Varying a nanobody against a Deinococcus PadR-like regulator

The target, a PadR-like family transcriptional regulator from Deinococcus: MPPRMTPQTIAVLLALAQDFDHDHYGFDLLRQTGLQSGTVYPALIRLETHGLVRHFWEEIDPTQAGRPRRRLYRLTASGIELARQLQGRQTGQGVGALA

The starting nanobody, numbered sequentially along its chain: DVQLVESGGGLVQPGGSLRLSCAYSGSSFRILRIDWYRQAPGKERELVAGIILDDDIYADSTNYADSVKGRFTISRDSAKNTVYLQMNSLKPEDTAVYYCNAFAVEDDEEYDYWGQGTQVTVSS

The nanobody sat on a target helix bearing Ser37, Tyr41, Pro42, Ile45 and Arg46, and reached neighboring strands carrying Trp57 and Arg71. Every structure and every verdict on binding here was predicted from a modeled interface, not measured.

The first variant changed valine 105 to isoleucine in CDR3, where valine rested against the target's Tyr41. In summary, the prediction was an improvement. Isoleucine kept that contact, its extra carbon perhaps fitting the ring better, and the binder's Tyr58 now reached the target's Thr49. This became the best design so far.

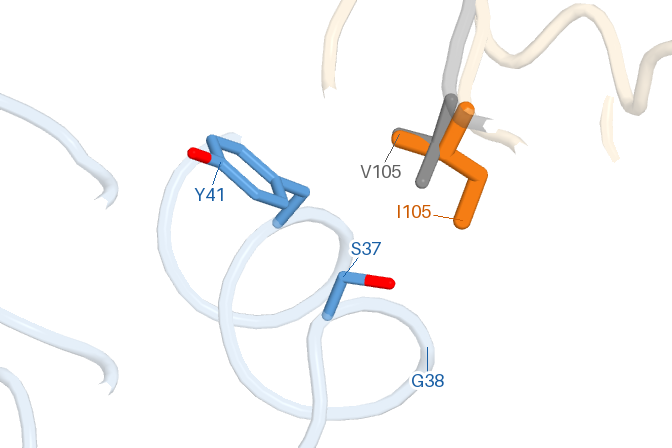
Valine 105 to isoleucine beside the target's Ser37, Gly38 and Tyr41, with the old side chain gray, the new one orange and target residues blue. Throughout, dashed lines are the polar contacts of just the one model drawn; the text goes by what most predictions agree on, which may be fewer bonds.

Next came arginine 33 to glycine in CDR1, with aspartate 108 to glutamate and aspartate 112 to glutamate in CDR3. On the target, Arg33 had grazed Ile45, Asp108 had hydrogen-bonded to Ser37, and Asp112 had lain against Trp57 and formed a salt bridge with Arg71. The combination appeared highly detrimental to predicted binding. No reliable pose emerged, and the blame could not be divided from this variant alone.

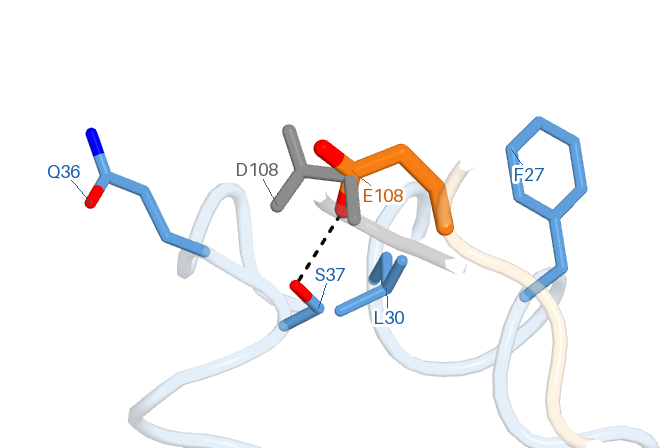
Aspartate 108 to glutamate near the target's Phe27, Leu30, Gln36 and Ser37.

Aspartate 112 to leucine again altered the residue facing the target's Trp57 and Arg71. It was very unfavorable for predicted binding, and the model could not place the nanobody with confidence. Leucine is similar in size but uncharged, so the missing salt bridge was the likely cause.

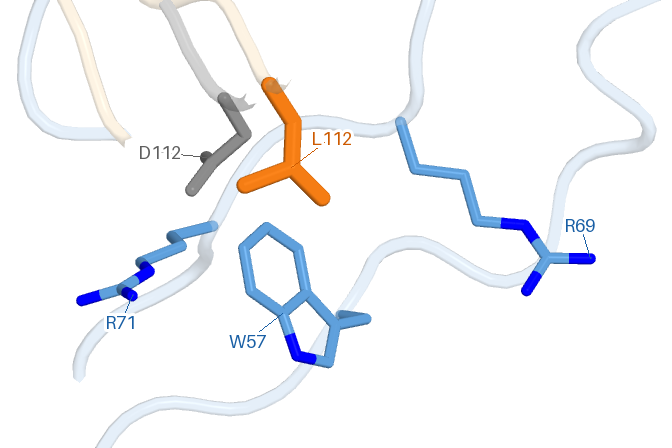
Aspartate 112 to leucine near the target's Trp57, Arg69 and Arg71.

Glutamate 110 to tryptophan replaced a CDR3 residue that both touched and hydrogen-bonded to the target's Tyr41. This greatly weakened predicted binding. No dependable pose remained, perhaps because a bulky ring could neither fit there nor accept the hydrogen bond.

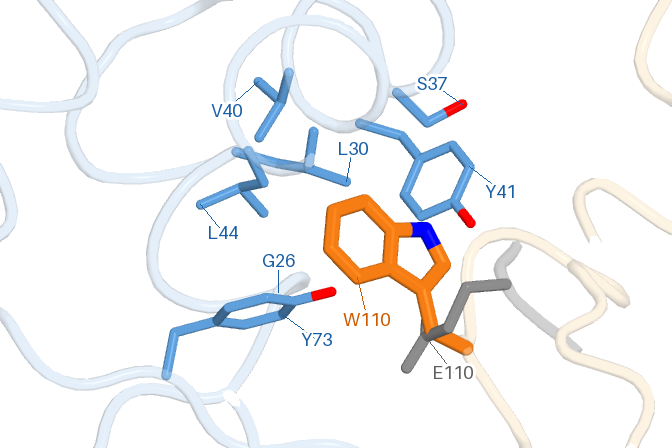
Glutamate 110 to tryptophan near the target's Leu30, Ser37, Tyr41 and Tyr73.

Glutamate 109 to aspartate shortened a CDR3 side chain that only brushed the target's Ser37. The prediction amounted to a neutral change. Aspartate formed a salt bridge with the target's Arg70, but a pair on a loop, possibly open to water, may add little. It was not kept.

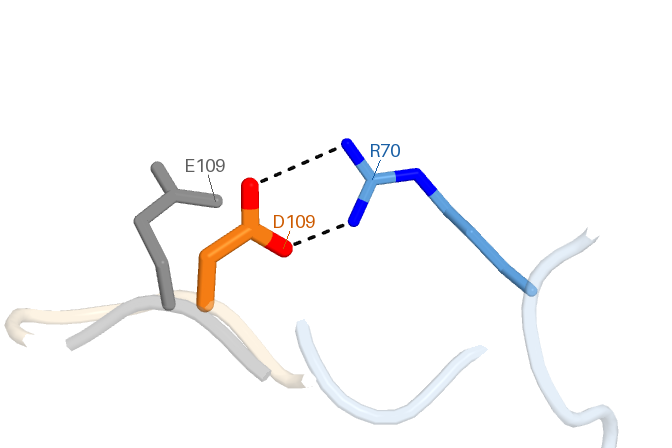
Glutamate 109 to aspartate beside the target's Arg70.

Aspartate 112 to glutamate was then tried alone, lengthening the partner of the target's Trp57 and Arg71. It appeared severely detrimental to computed binding, leaving no trustworthy pose. Since the charge was preserved, reach probably mattered too. This substitution could by itself have accounted for the second variant's result.

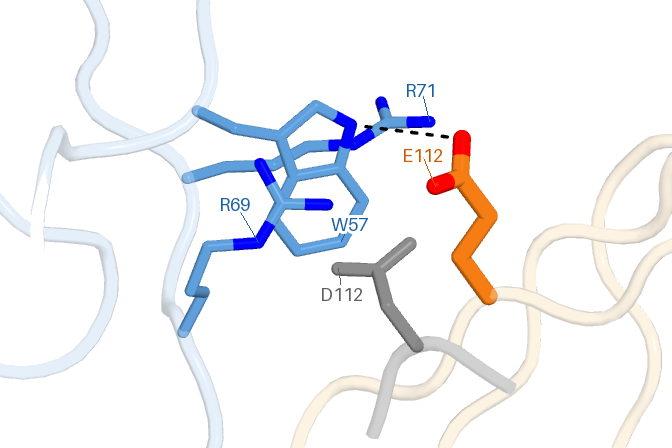
Aspartate 112 to glutamate near the target's Trp57, Arg69 and Arg71.

Arginine 30 to serine shortened a CDR1 residue that skimmed the target's Gly38 and Pro42. It was strongly unfavorable for predicted binding. Serine made no stable contact, and although CDR3 gained hydrogen bonds, CDR2 loosened: Ile57 left the target's Ile45, and Tyr58 left Arg46 and Thr49. Arginine's faint contacts did not explain so large an effect; it may have helped orient the loops.

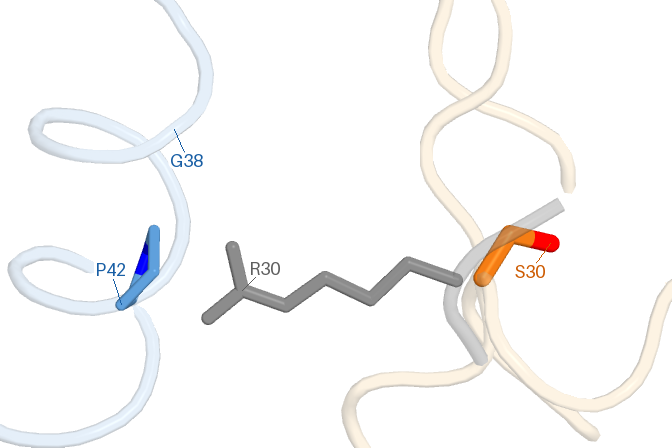
Arginine 30 to serine near the target's Gly38 and Pro42.

Tyrosine 111 to phenylalanine removed a hydroxyl from a CDR3 residue with no lasting target contact. It left predicted binding about unchanged. Phenylalanine made no such contact either, so the hydroxyl was probably dispensable. The best design so far stayed as it was.

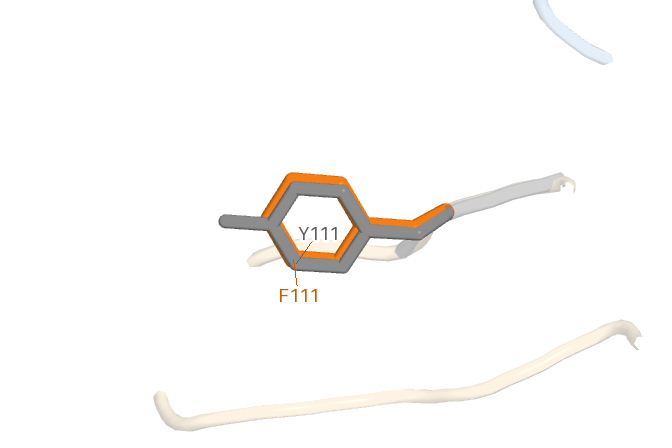
Tyrosine 111 to phenylalanine, with no target residue close enough to draw.

The next variant combined arginine 30 to methionine, isoleucine 57 to leucine in CDR2, and phenylalanine 103 to isoleucine in CDR3. Arg30 had lightly touched the target's Gly38 and Pro42, Ile57 had covered Pro42 and Ile45, and Phe103 had nestled among Tyr41, Ile45 and Arg71. The predicted result was a major setback, with no convincing pose. Losing the central aromatic ring may have hurt, but any of the three could have contributed.

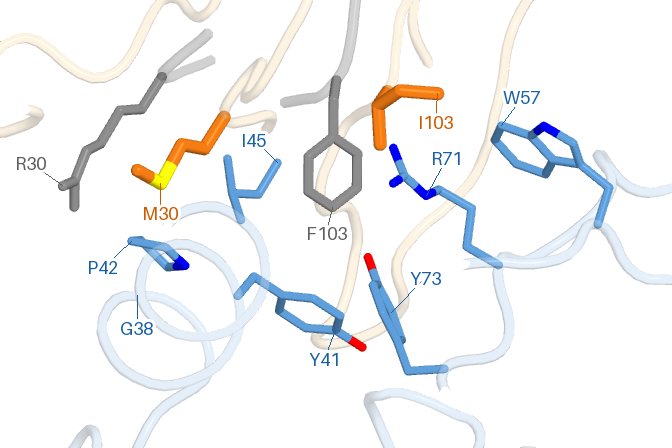
Phenylalanine 103 to isoleucine and arginine 30 to methionine, with the target's Gly38, Tyr41, Pro42, Ile45 and Arg71.

Isoleucine 57 to leucine, on its own, reshaped the side chain covering the target's Pro42 and Ile45. It appeared detrimental to predicted binding, though less drastically. Leucine kept both contacts, but neighboring Tyr58 lost the target's Thr49, suggesting that isoleucine's particular shape helped position CDR2.

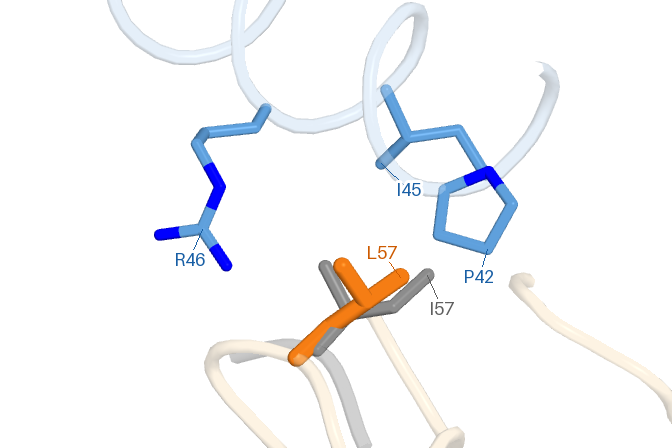
Isoleucine 57 to leucine beside the target's Pro42, Ile45 and Arg46.

Then came aspartate 56 to serine in CDR2, aspartate 108 to glutamate, and glutamate 109 to aspartate. Asp56 had scarcely met the target's Arg46, Asp108 had hydrogen-bonded to Ser37, and Glu109 had grazed that serine. The set was favorable for predicted binding. Ser56 made a backbone hydrogen bond to Arg46, Glu108 still bonded to Ser37, Asp109 paired with Arg70, and Ile105 gained contact with Ser37. Asp109 had been neutral alone, hinting that the other two or the combination mattered. All three entered the best design so far.

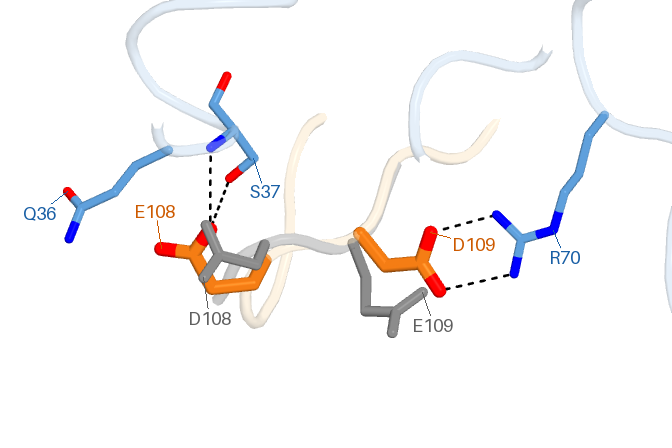
Aspartate 108 to glutamate and glutamate 109 to aspartate near the target's Gln36, Ser37 and Arg70.

Arginine 33 to lysine came with aspartate 107 to glycine in CDR3 and tyrosine 111 to phenylalanine. Arg33 now rested on the target's Ile45, while the other two had no persistent contact. Together they strengthened predicted binding. Lys33 only skimmed Ile45, Phe111 stayed clear, and the Gly107 backbone hydrogen-bonded to the target's Ser37, although Ile105 and Glu108 each lost a contact with it. Glycine's flexibility may have let the loop settle, but its effect was never isolated. All three were carried forward.

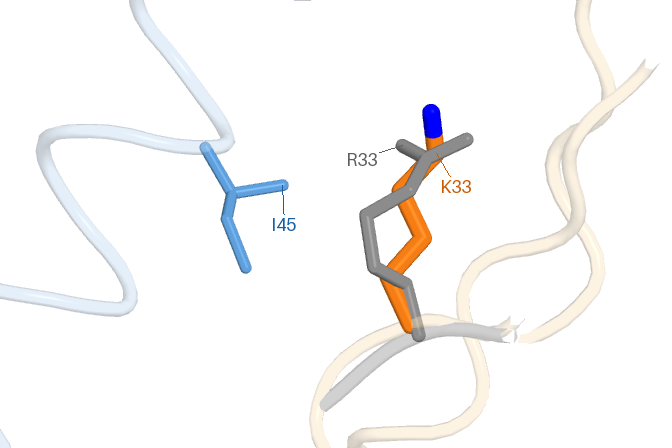
Arginine 33 to lysine beside the target's Ile45.

Another variant joined isoleucine 57 to valine, phenylalanine 103 to tryptophan, and glycine 107 to valine. Respectively, the old residues had touched the target's Pro42 and Ile45; Tyr41, Ile45 and Arg71; and Ser37. The prediction came out as a large setback. Both valines preserved their contacts, but Trp103 traded Tyr41 for Tyr73, the binder's Leu32 lost Pro42, and its framework Tyr37 lost Trp57. The larger ring may have shifted the interface, though it was not tested separately.

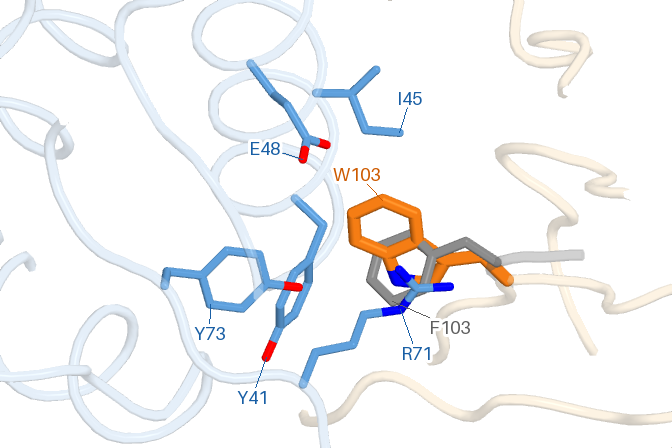
Phenylalanine 103 to tryptophan among the target's Tyr41, Ile45, Arg71 and Tyr73.

Isoleucine 57 to phenylalanine, phenylalanine 103 to valine, and aspartate 112 to glutamate followed. The first two positions had shared the target's Ile45, and the last two its Arg71. The trio appeared very detrimental to modeled binding. Phe57 added contact with Arg46, but Val103 retained only Arg71. Glu112 held Trp57 yet lost the Arg71 salt bridge, and the binder's Asn101 lost its hydrogen bond to that arginine. New contacts elsewhere apparently could not compensate.

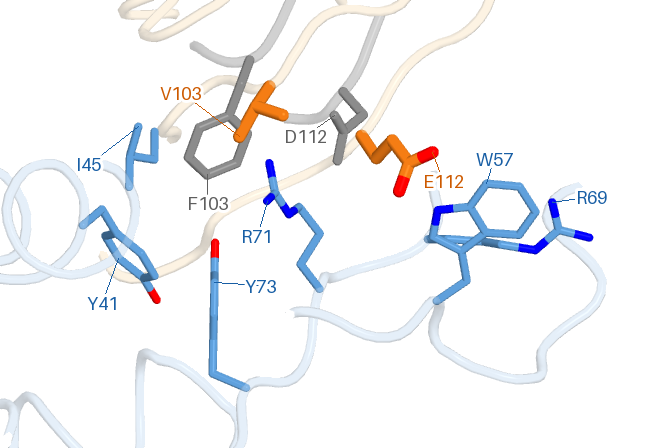
Aspartate 112 to glutamate and phenylalanine 103 to valine near the target's Tyr41, Ile45, Trp57 and Arg71.

Arginine 30 to asparagine was combined with glutamate 108 to glutamine and glutamate 110 to arginine. Arg30 had brushed the target's Gly38 and Pro42, Glu108 lightly met Leu30, Ser37 and Tyr41, and Glu110 bonded to Tyr41 and by now paired with Arg70. This was highly unfavorable for predicted binding, and no credible pose was found. A positive charge facing Arg70 was one plausible cause, and losing Arg30 another.

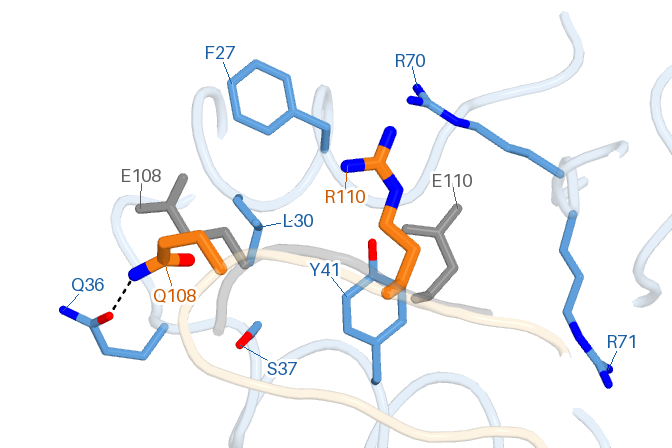
Glutamate 110 to arginine and glutamate 108 to glutamine near the target's Ser37, Tyr41, Arg70 and Arg71.

Leucine 32 to isoleucine in CDR1 came with serine 56 to arginine and tyrosine 58 to phenylalanine. Leu32 had spanned the target's Tyr41, Pro42 and Ile45, Ser56 had bonded to Arg46, and Tyr58 had lain along Arg46, Thr49 and His50. These substitutions sharply weakened predicted binding. Ile32 lost Ile45, Arg56 merely grazed Gly38, and Phe58 kept only Arg46. Thinner packing and repulsion between arginines could both have contributed.

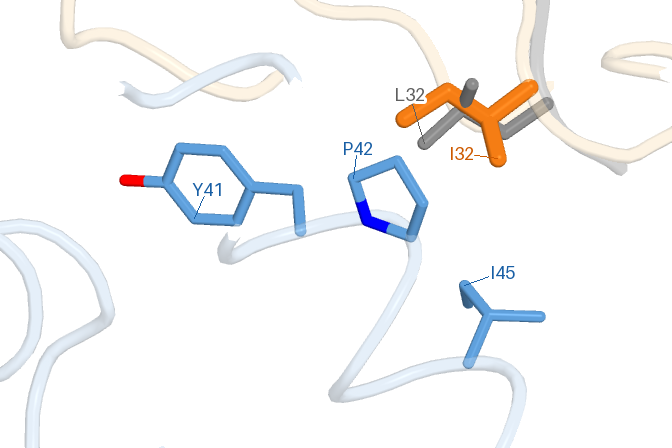
Leucine 32 to isoleucine beside the target's Tyr41, Pro42 and Ile45.

The best design overall, predicted to bind far better than the start and with a confidently modeled interface, carried Lys33, Ser56, Ile105, Gly107, Glu108, Asp109 and Phe111: DVQLVESGGGLVQPGGSLRLSCAYSGSSFRILKIDWYRQAPGKERELVAGIILDDSIYADSTNYADSVKGRFTISRDSAKNTVYLQMNSLKPEDTAVYYCNAFAIEGEDEFDYWGQGTQVTVSS

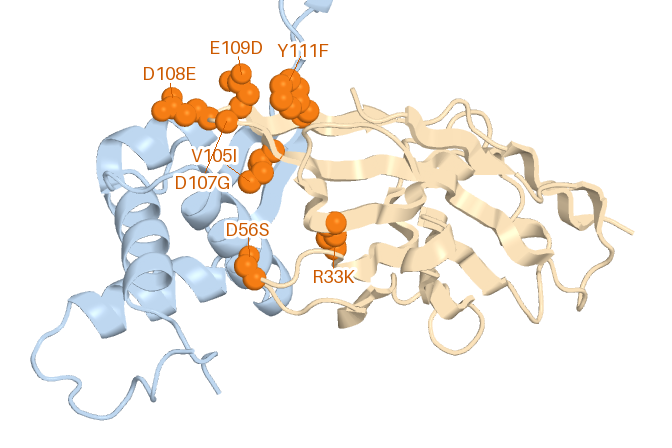
The final complex, with the target pale blue, the binder pale orange and side chains differing from the start as orange spheres.

For this target, the predictions favored closely fitting hydrophobic side chains over its Tyr41, Pro42 and Ile45: the binder's Leu32, Ile52, Ile57, Phe103 and Ile105, with Tyr58 farther along the helix. They favored acids opposite the target's arginines, with glutamate at 110 for Arg70 and Tyr41, and specifically aspartate at 112 for Arg71 and Trp57. The binder's Asn101 also bonded to Arg71, while its framework Tyr37 and Trp114 covered Trp57. Small residues at 56 and 107 accompanied backbone hydrogen bonds to the target's Arg46 and Ser37, though only tested in combinations, and positions 109 and 111 tolerated conservative changes.

The predictions argued against lengthening or neutralizing Asp112, putting bulk at 110, reshaping Ile57, or discarding Arg30 because its contacts looked slight. Less certainly, they also discouraged resizing Phe103 and placing positive charges beside the target's arginines.